The target is a bacterial acyl carrier protein, a small helical protein that carries growing acyl chains from enzyme to enzyme during lipid synthesis.

Target sequence: MSQPDTAAAAIADQLATFIQDSLLLGKPTDVRGLTSFLEAGIIDSTGVLELVQFIEETWDCKVADEDMVPDNLDSLPRLVAFIQKKKAG

The site is a greasy patch with acidic residues around it. Leu38, Ile43, Val48, Leu49, Val52, Met68, Val69, Pro70 and Leu73 supply the nonpolar surface, while Asp44, Glu56 and Asp65 supply negative charge. Ser45 and the loop residues Val63 and Ala64 complete it.

The binder is a 93-residue helical miniprotein.

Starting binder: PTAIEELIRILRNGILEGFRILAEALRRPDSPEARERLRRFREKARRLVSGYEGAEEDPDLRSFLRLLEEIERRPSREKSEELIRIMERIIRR

The predicted pose of the binder on its target:
Amino acid sequence: MSQPDTAAAAIADQLATFIQDSLLLGKPTDVRGLTSFLEAGIIDSTGVLELVQFIEETWDCKVADEDMVPDNLDSLPRLVAFIQKKKAG
Amino acid sequence: PTAIEELIRILRNGILEGFRILAEALRRPDSPEARERLRRFREKARRLVSGYEGAEEDPDLRSFLRLLEEIERRPSREKSEELIRIMERIIRR
Repeated sequence: MSQPDTAAAAIADQLATFIQDSLLLGKPTDVRGLTSFLEAGIIDSTGVLELVQFIEETWDCKVADEDMVPDNLDSLPRLVAFIQKKKAG
Repeated sequence: PTAIEELIRILRNGILEGFRILAEALRRPDSPEARERLRRFREKARRLVSGYEGAEEDPDLRSFLRLLEEIERRPSREKSEELIRIMERIIRR
């Protein structure tokens, strides 16, 4: 019997913690509720690089230049789906 | 939507890549790989802008291409910061 997707929940928790602690720096923002990180100002020139580095280090994967698109990076659900796809491939 | 509005949507999709390419060019100015990635990004951007009616006259897009060319020729923190501000404005349009 498979668990509910606890791997996805763990990925989401690690991402939310990183974004809250490292990119938001005390700003009270509901990371999980954001529909667009670009509109919220979370992923700008510096933030996107720190996020990608965190992803590559945490899940031992490579984010290629062609992966650097809003469809992969612009919300917590998109990030979780992207990381799961990288782990499966 | 106008030709420029369509171009802006396409550029928005590529701008996160552009941030990484620019940052690596500054961090590693002697890296042939970082310089080649910047050149390819600039050429792709130039082709996109030239393919949309009116886009070469848009002040943000003109500055975007000019600064990319200047930075490719001579890396500069000041020019890169200016380019980043323009790129972030393009994302929000």

Helix 1 of the binder does most of the work. Its Leu16 lies against target Val48, Met68 and Pro70, and its Phe19 against Asp44, Ser45 and Val48. Arg20 forms salt bridges with Glu56 and Asp65, touches Leu49 and Met68, and hydrogen-bonds to the backbone of Val63 and Ala64. Glu17 sits beside Asp65, a like charge. From helix 2, Arg37 also pairs with Asp65. From helix 4, Ile84 touches Ser45, and Glu88 hydrogen-bonds to Ser45 despite having Asp44 nearby.

The structures are computed, and so is every effect on binding, judged from how a structure prediction model rates the interface; nothing here is measured. Each variant is compared with the working design, the best found so far. Try to guess each outcome before reading it.

## Variant 1: Arg20Met, Ile21Leu

Both substitutions are on binder helix 1. Arg20 holds the salt bridges to target Glu56 and Asp65; its neighbor Ile21 only grazes Asp65.

With Arg20Met and Ile21Leu introduced, the predicted affinity of the binder for the target falls sharply, and the working design stays as it is. The model finds no reliable placement for the variant, so there are no new contacts to read. A likely reason is that methionine has no charge to offer the two acids.

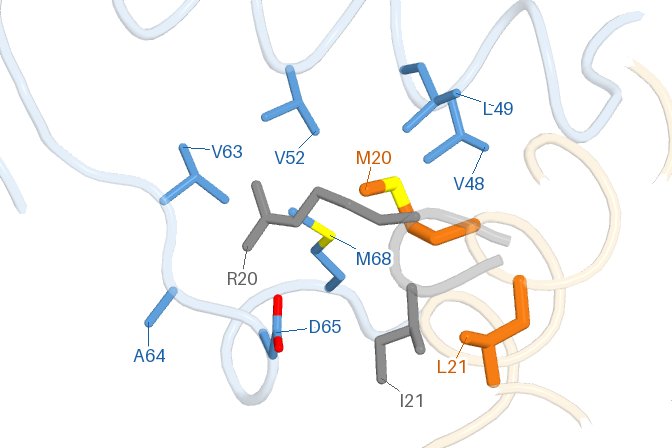
Close-up of Arg20Met and Ile21Leu, with the old side chains in gray, the new ones in orange and target residues including Leu49, Asp65 and Met68 in blue. Each close-up shows one of several predicted models, with close polar atoms joined by dashes; a bond that most other predictions lack is treated as absent in the text.

## Variant 2: Arg12Lys, Leu16Phe, Glu17Ala

Three helix 1 positions change. Arg12 brushes target Pro70, Leu16 covers Val48, Met68 and Pro70, and Glu17 rests against Asp65.

Arg12Lys, Leu16Phe and Glu17Ala together: predicted binding improves over the working design, and all three are carried forward. Phe16 adds Leu38 to the old leucine's contacts, Ala17 still touches Asp65, and Lys12 still brushes Pro70. Phe19 loses Asp44. Removing the like charge beside Asp65 may help, but the three changes cannot be separated here.

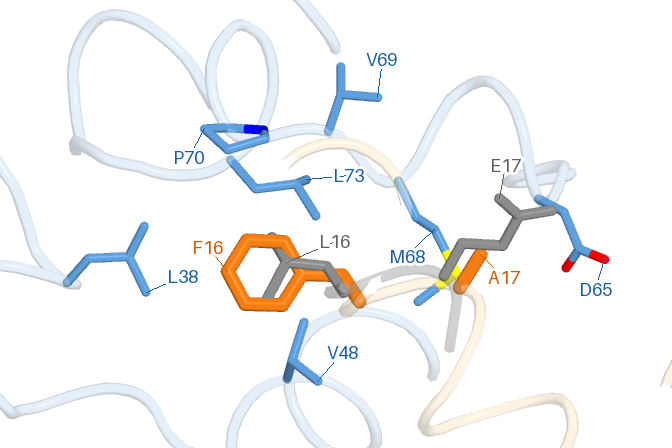
Close-up of Leu16Phe and Glu17Ala, with target residues including Leu38, Val48, Asp65 and Met68.

## Variant 3: Arg20Phe, Arg37Asn

Arg20 still bridges target Glu56 and Asp65 and hydrogen-bonds to the backbone of Val63. Arg37, on helix 2, makes a second salt bridge to Asp65.

Arg20Phe and Arg37Asn on the binder: predicted binding is far down versus the working design, which is kept. The model offers no trustworthy pose. Both substitutions remove positive charge facing Asp65, which probably contributes, though the pair does not show which matters more.

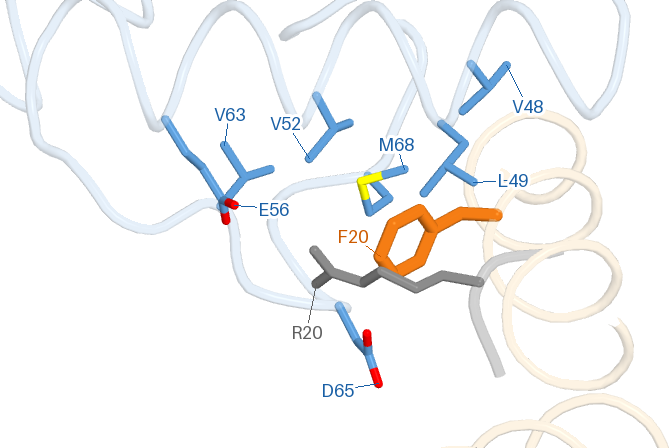
Close-up of Arg20Phe, with target residues including Leu49, Glu56, Asp65 and Met68.

## Variant 4: Phe16Ser

This is a single substitution. Phe16 lies against target Leu38, Val48, Met68 and Pro70.

With Phe16Ser introduced, the affinity of the binder for the target is predicted to fall steeply, and Phe16 stays. The complex is no longer placed with confidence. Because nothing else changes, the loss belongs to this position: serine is small and polar, and probably a poor partner for a nonpolar surface.

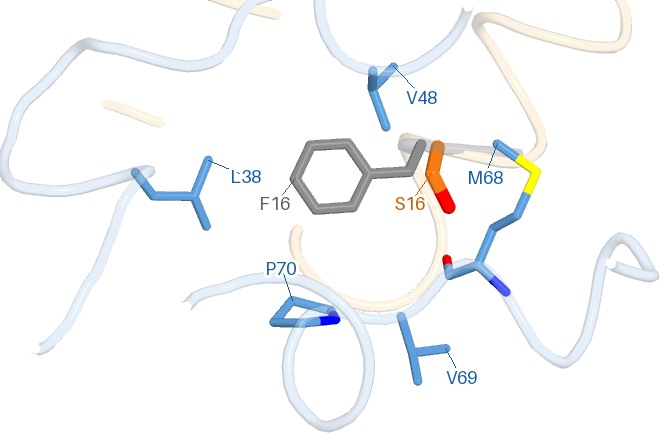
Close-up of Phe16Ser, the variant laid onto the earlier design's pose, with target residues including Leu38, Val48, Met68 and Pro70.

## Variant 5: Asn13Ile, Ala17Val, Phe19Tyr

All three are on helix 1. Asn13 skims target Met68, Val69 and Pro70; Ala17 touches Asp65; Phe19 touches Ser45.

Asn13Ile, Ala17Val and Phe19Tyr together: predicted binding deteriorates versus the working design, so none is kept. Ile13 and Val17 reach the same residues as before, and Tyr19 touches Asp44 and Val48 as well as Ser45. Elsewhere, Glu88 loses its hydrogen bonds to Ser45. That loss may account for part of the drop, but no single substitution can be blamed.

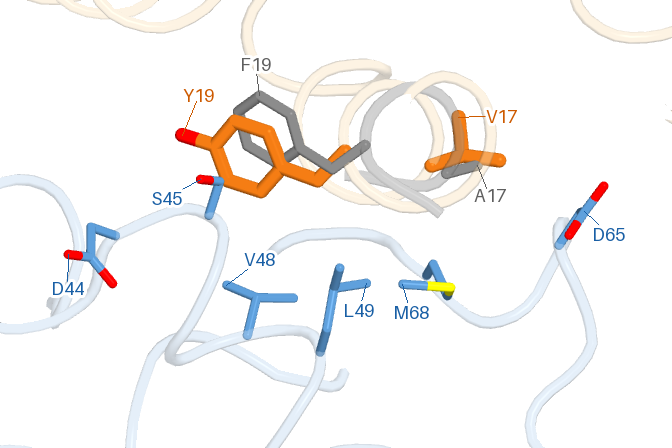
Close-up of Phe19Tyr and Ala17Val, with target residues including Asp44, Ser45, Val48 and Asp65.

## Variant 6: Arg40Lys, Ile91Leu

Arg40, on helix 2, has no steady contact with the target. Ile91, near the end of helix 4, sits against target Leu38.

Arg40Lys and Ile91Leu on the binder: predicted binding is up versus the working design, and both are carried forward. Leu91 keeps the contact with Leu38, Lys40 still touches nothing steadily, and Ala17 now reaches Met68. Charge and hydrophobic character are unchanged at the two sites, and the contacts do not clearly explain the gain.

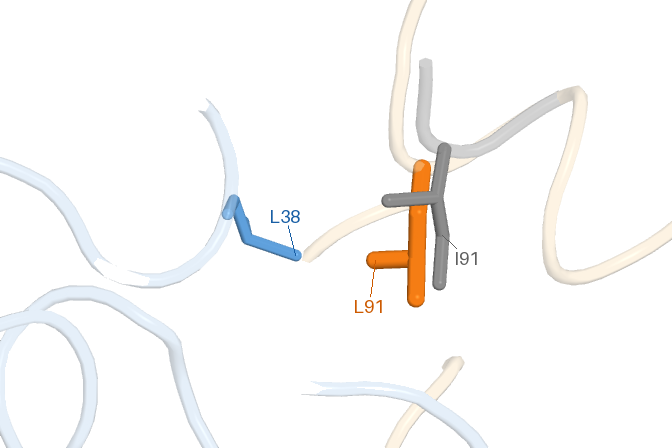
Close-up of Ile91Leu, with target residue Leu38.

## Variant 7: Phe16Met, Arg37Tyr, Arg92Val

In the working design Phe16 now touches target Leu38, Val48, Met68, Val69, Pro70 and Leu73. Arg37 pairs with Asp65, and Arg92 grazes Leu38 and Ile43.

With Phe16Met, Arg37Tyr and Arg92Val introduced, the predicted affinity of the binder for the target drops a long way, and the working design stands. No dependable pose emerges. Two positive charges disappear opposite an acidic target, a plausible cost, but the share due to Met16 is unknown.

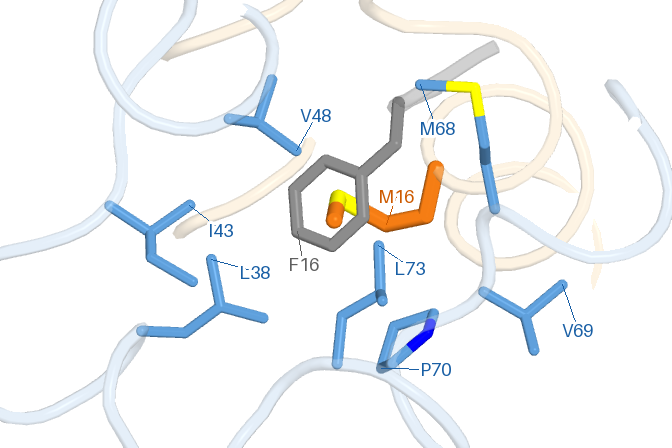
Close-up of Phe16Met, the variant laid onto the earlier design's pose, with target residues including Leu38, Val48, Met68 and Leu73.

## Variant 8: Phe16Val, Arg20Met, Leu91Phe

Phe16 spans the nonpolar patch, Arg20 bridges target Glu56 and Asp65, and Leu91 rests on Leu38.

Phe16Val, Arg20Met and Leu91Phe together: binding is predicted to deteriorate badly versus the working design, which is unchanged. Again the model cannot settle the complex. Loss of the arginine's charge is a likely contributor, as in the first variant, but the other two changes may also matter.

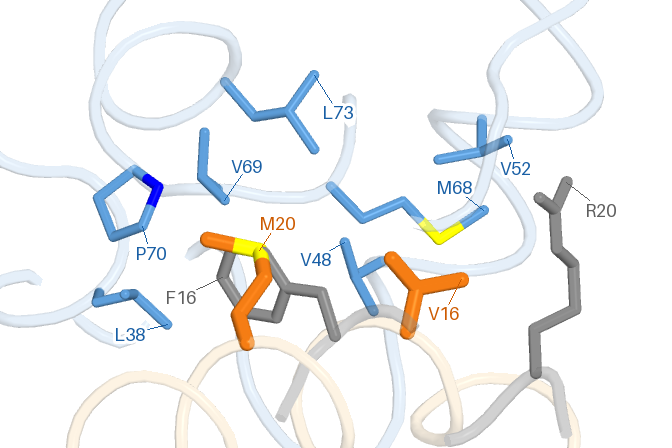
Close-up of Phe16Val and Arg20Met, with target residues including Leu38, Val48, Met68 and Leu73.

## Variant 9: Ala17Trp, Arg20Lys, Glu88Arg

Ala17 touches target Asp65 and Met68. Arg20 makes its usual salt bridges, and Glu88 hydrogen-bonds to Ser45 beside Asp44.

Ala17Trp, Arg20Lys and Glu88Arg on the binder: predicted binding is far down versus the working design, and none is kept. The whole binder shifts. Lys20 keeps Asp65 and Met68 but loses Glu56, Leu49 and the Val63 backbone. Arg88 turns to Gly41 and the backbone of Leu38 and Ile43, and Trp17 keeps only Asp65. Bulky tryptophan may not fit where alanine did, though the variant does not isolate it.

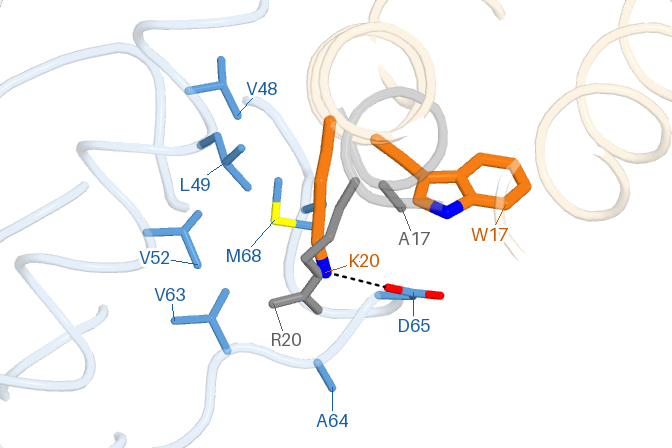
Close-up of Arg20Lys and Ala17Trp, with target residues including Leu49, Val63, Asp65 and Met68.

## Variant 10: Ala17Trp, Ile84Thr

Ala17 sits against target Asp65 and Met68. Ile84, on helix 4, just reaches Ser45.

With Ala17Trp and Ile84Thr introduced, the affinity of the binder for the target is predicted to fall heavily, so Ala17 and Ile84 remain. Trp17 loses Met68, while Thr84 still just reaches Ser45. The large size of tryptophan is again a reasonable suspect, with Thr84 not excluded.

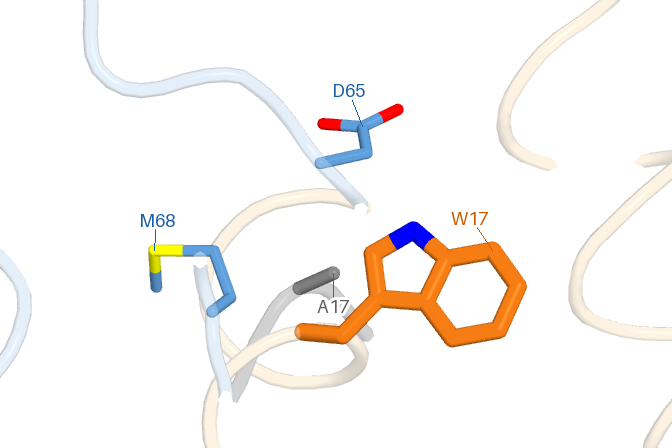
Close-up of Ala17Trp, with target residues Asp65 and Met68.

## Variant 11: Pro1Ser

Pro1 is in the loop at the start of the binder and has no steady contact with the target.

Pro1Ser alone: predicted binding holds about steady versus the working design, and the proline is kept. Ser1 makes no steady contact either, which probably explains why so little changes.

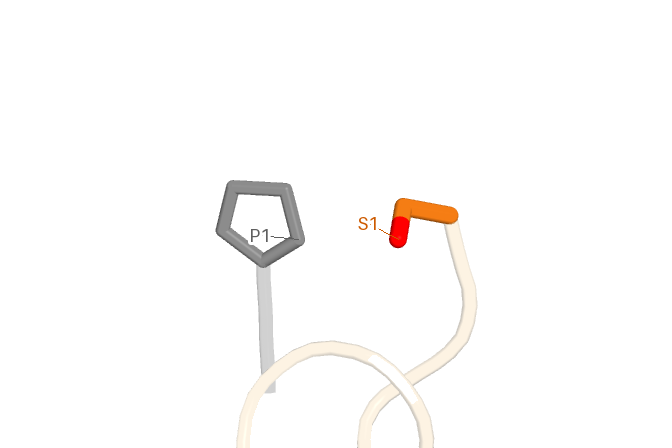
Close-up of Pro1Ser, the old binder laid onto the new pose, with no target residue close enough to be drawn.

## Variant 12: Phe16Tyr, Leu91Ala

Phe16 covers target residues from Leu38 to Leu73, and Leu91 adds a second contact with Leu38.

Phe16Tyr and Leu91Ala on the binder: predicted binding is far down versus the working design, which is retained. Tyr16 gains Ile43 and a hydrogen bond to Asp74 but gives up Val69 and Pro70. Ala91 merely grazes Leu38, probably because it is so small. Ala17 loses Met68, and Glu88 loses one of its two hydrogen bonds to Ser45. The two substitutions cannot be separated.

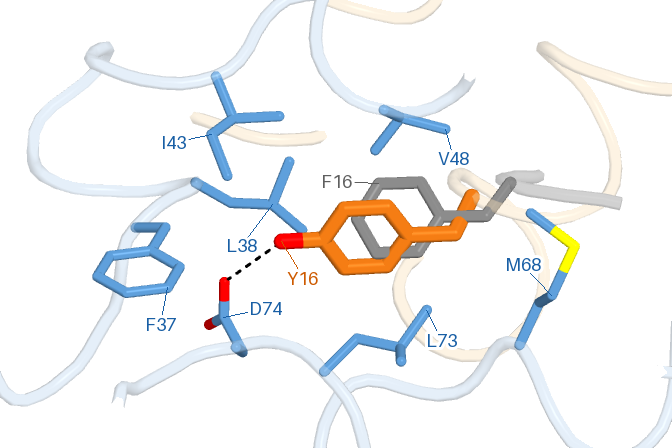
Close-up of Phe16Tyr, with target residues including Leu38, Ile43, Met68 and Asp74.

## Variant 13: Lys12Ser, Ile21Val, Glu88Ile

Lys12 skims target Pro70, Ile21 skims Asp65, and Glu88 hydrogen-bonds to Ser45.

With Lys12Ser, Ile21Val and Glu88Ile introduced, the predicted affinity of the binder for the target falls sharply, and all three are dropped. Ile88 only grazes Leu38; its nonpolar side chain cannot replace the hydrogen bonds, a likely part of the loss. Val21 has no steady contact, Ala17 loses Asp65 and Met68, and Arg20 loses Leu49. New contacts from Ile15, Phe16 and Phe19 do not compensate.

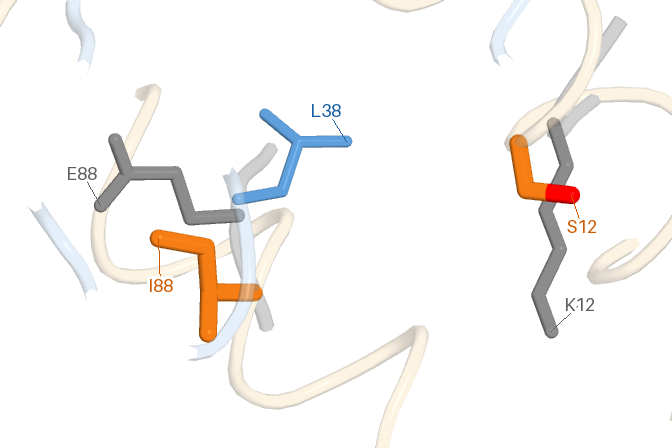
Close-up of Glu88Ile and Lys12Ser, the old binder laid onto the new pose, with target residue Leu38.

## Variant 14: Leu61Ile, Ser80Ala, Glu88Arg

Leu61 and Ser80 have no steady contact with the target. Glu88 holds Ser45.

Leu61Ile, Ser80Ala and Glu88Arg together: predicted binding deteriorates versus the working design, and Glu88 stays. Arg88 hydrogen-bonds to the backbone of Ile43 instead of to Ser45, and Ala17 loses both its contacts. Arginine's opposite charge near Asp44 might look attractive, yet it does not rescue this combination. The lost Ser45 contacts may be the reason.

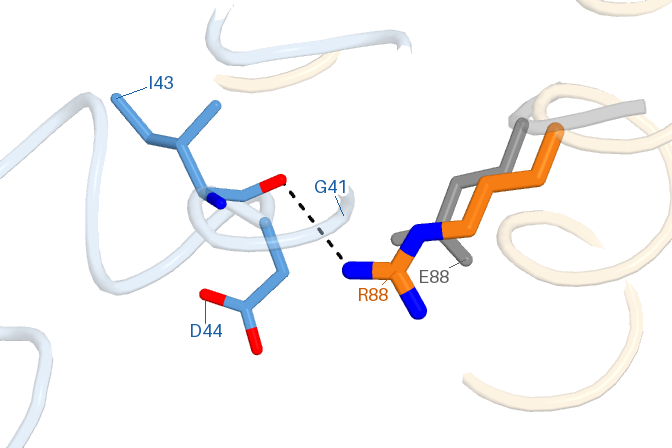
Close-up of Glu88Arg, the old binder laid onto the new pose, with target residues Gly41, Ile43 and Asp44.

## Variant 15: Phe16Leu

Phe16, alone in changing, touches target Leu38, Val48, Met68, Val69, Pro70 and Leu73.

Phe16Leu on the binder: predicted binding is up versus the working design, and leucine is carried forward. Leu16 touches only Val48, Met68 and Pro70, while Phe19 regains Asp44. Fewer contacts accompany a better prediction, so contacts alone do not explain it; the smaller nonpolar side chain may simply fit better.

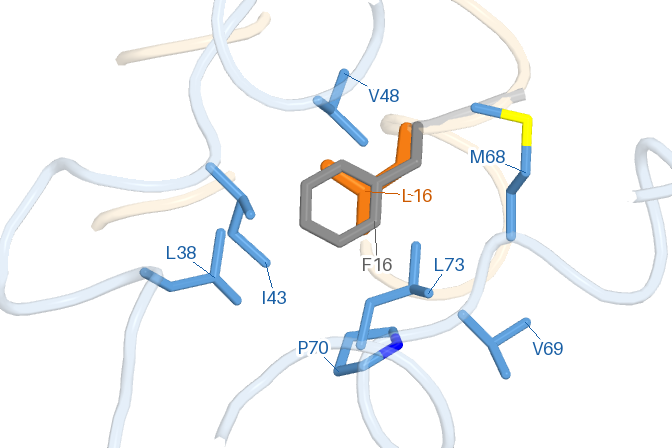
Close-up of Phe16Leu, with target residues including Leu38, Val48, Met68 and Leu73.

## Variant 16: Asn13Ser, Arg20Phe, Glu88Ala

Asn13 grazes target Met68, Val69 and Pro70, Arg20 bridges Glu56 and Asp65, and Glu88 hydrogen-bonds to Ser45.

With Asn13Ser, Arg20Phe and Glu88Ala introduced, the affinity of the binder for the target is predicted to fall far, and the working design is kept. The model gives no confident arrangement. Phenylalanine cannot pair with the acids, a probable cost, and alanine also removes Glu88's polar group.

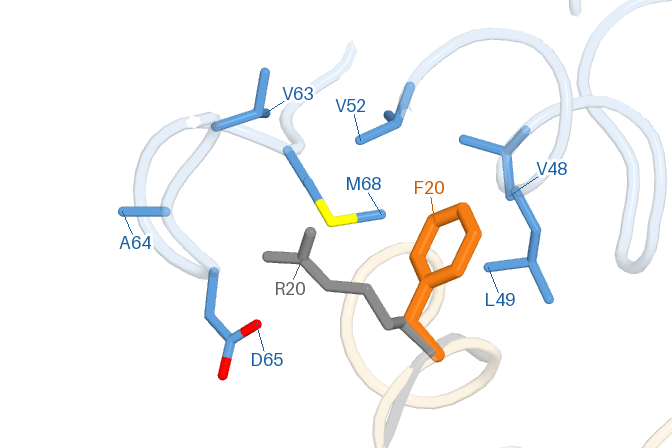
Close-up of Arg20Phe, the variant laid onto the earlier design's pose, with target residues including Leu49, Val63, Asp65 and Met68.

## Variant 17: Asn13Gly, Leu16Phe, Arg74Asn

Asn13 skims the Met68 to Pro70 stretch of the target, Leu16 covers Val48, Met68 and Pro70, and Arg74 lies in a loop away from the target.

Asn13Gly, Leu16Phe and Arg74Asn together: predicted binding deteriorates greatly versus the working design, and none is adopted. Phe16 regains Leu38 and Leu73, Gly13 still skims the same residues, and Phe19 loses Asp44. The larger side chain at 16 may be part of the problem, but the contacts do not account for so large a drop.

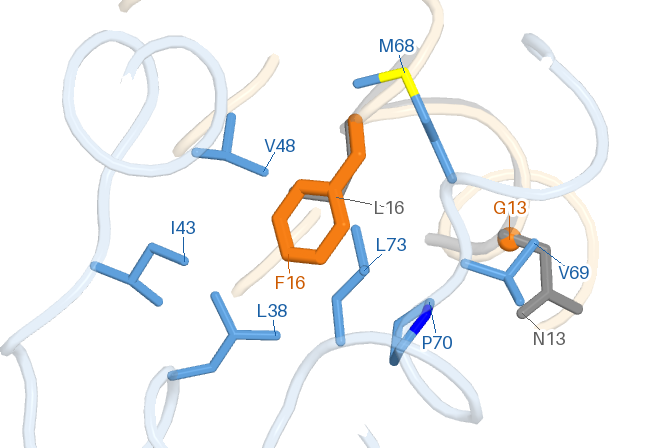
Close-up of Leu16Phe and Asn13Gly, with target residues including Leu38, Val48, Met68 and Leu73.

## What this target wants from a binder

The overall best is the working design as it now stands. It differs from the start by Arg12Lys, Glu17Ala, Arg40Lys and Ile91Leu, and is predicted to bind far better.

Final binder: PTAIEELIRILKNGILAGFRILAEALRRPDSPEARERLRKFREKARRLVSGYEGAEEDPDLRSFLRLLEEIERRPSREKSEELIRIMERILRR

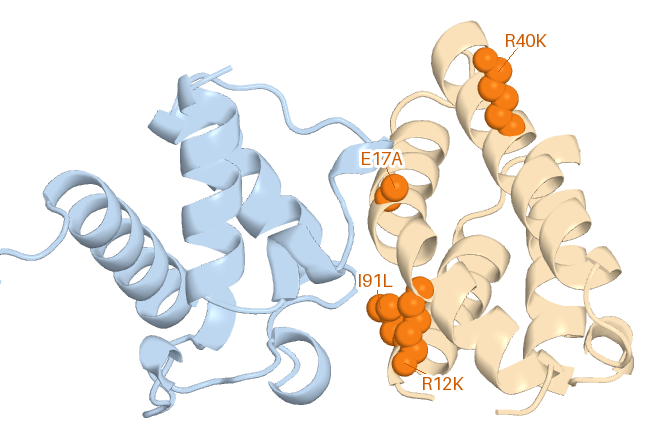
The whole final complex, with the target in pale blue, the binder in pale orange and the side chains that differ from the start as orange spheres.

The predictions favor a nonpolar side chain at binder position 16, against target Val48, Met68 and Pro70. The single substitutions are clearest here: serine fails badly, and leucine beats phenylalanine. More contacts do not guarantee a better design.

Position 20 favors arginine, facing Glu56 and Asp65. Methionine, phenylalanine and lysine all appear in strongly losing variants, though never alone. Arg37 adds positive charge near Asp65, and its replacements also lose only in company.

Position 17 seems to suit a small, uncharged residue. Alanine arrives in a winning combination, while valine and tryptophan appear only in losing ones. Glu88 is worth keeping for its hydrogen bonds to Ser45, even with Asp44 close by; arginine, isoleucine and alanine all accompany losses. Leucine at 91 suits Leu38, and alanine and phenylalanine there come with large drops. Phe19 is also best left alone on present evidence, although tyrosine was tried only alongside other changes.

Avoid, then, polar residues at the center of the greasy patch, the loss of positive charge opposite the acids, and bulk at position 17. Positions away from the target, such as Pro1, may tolerate change, but they offer little obvious leverage.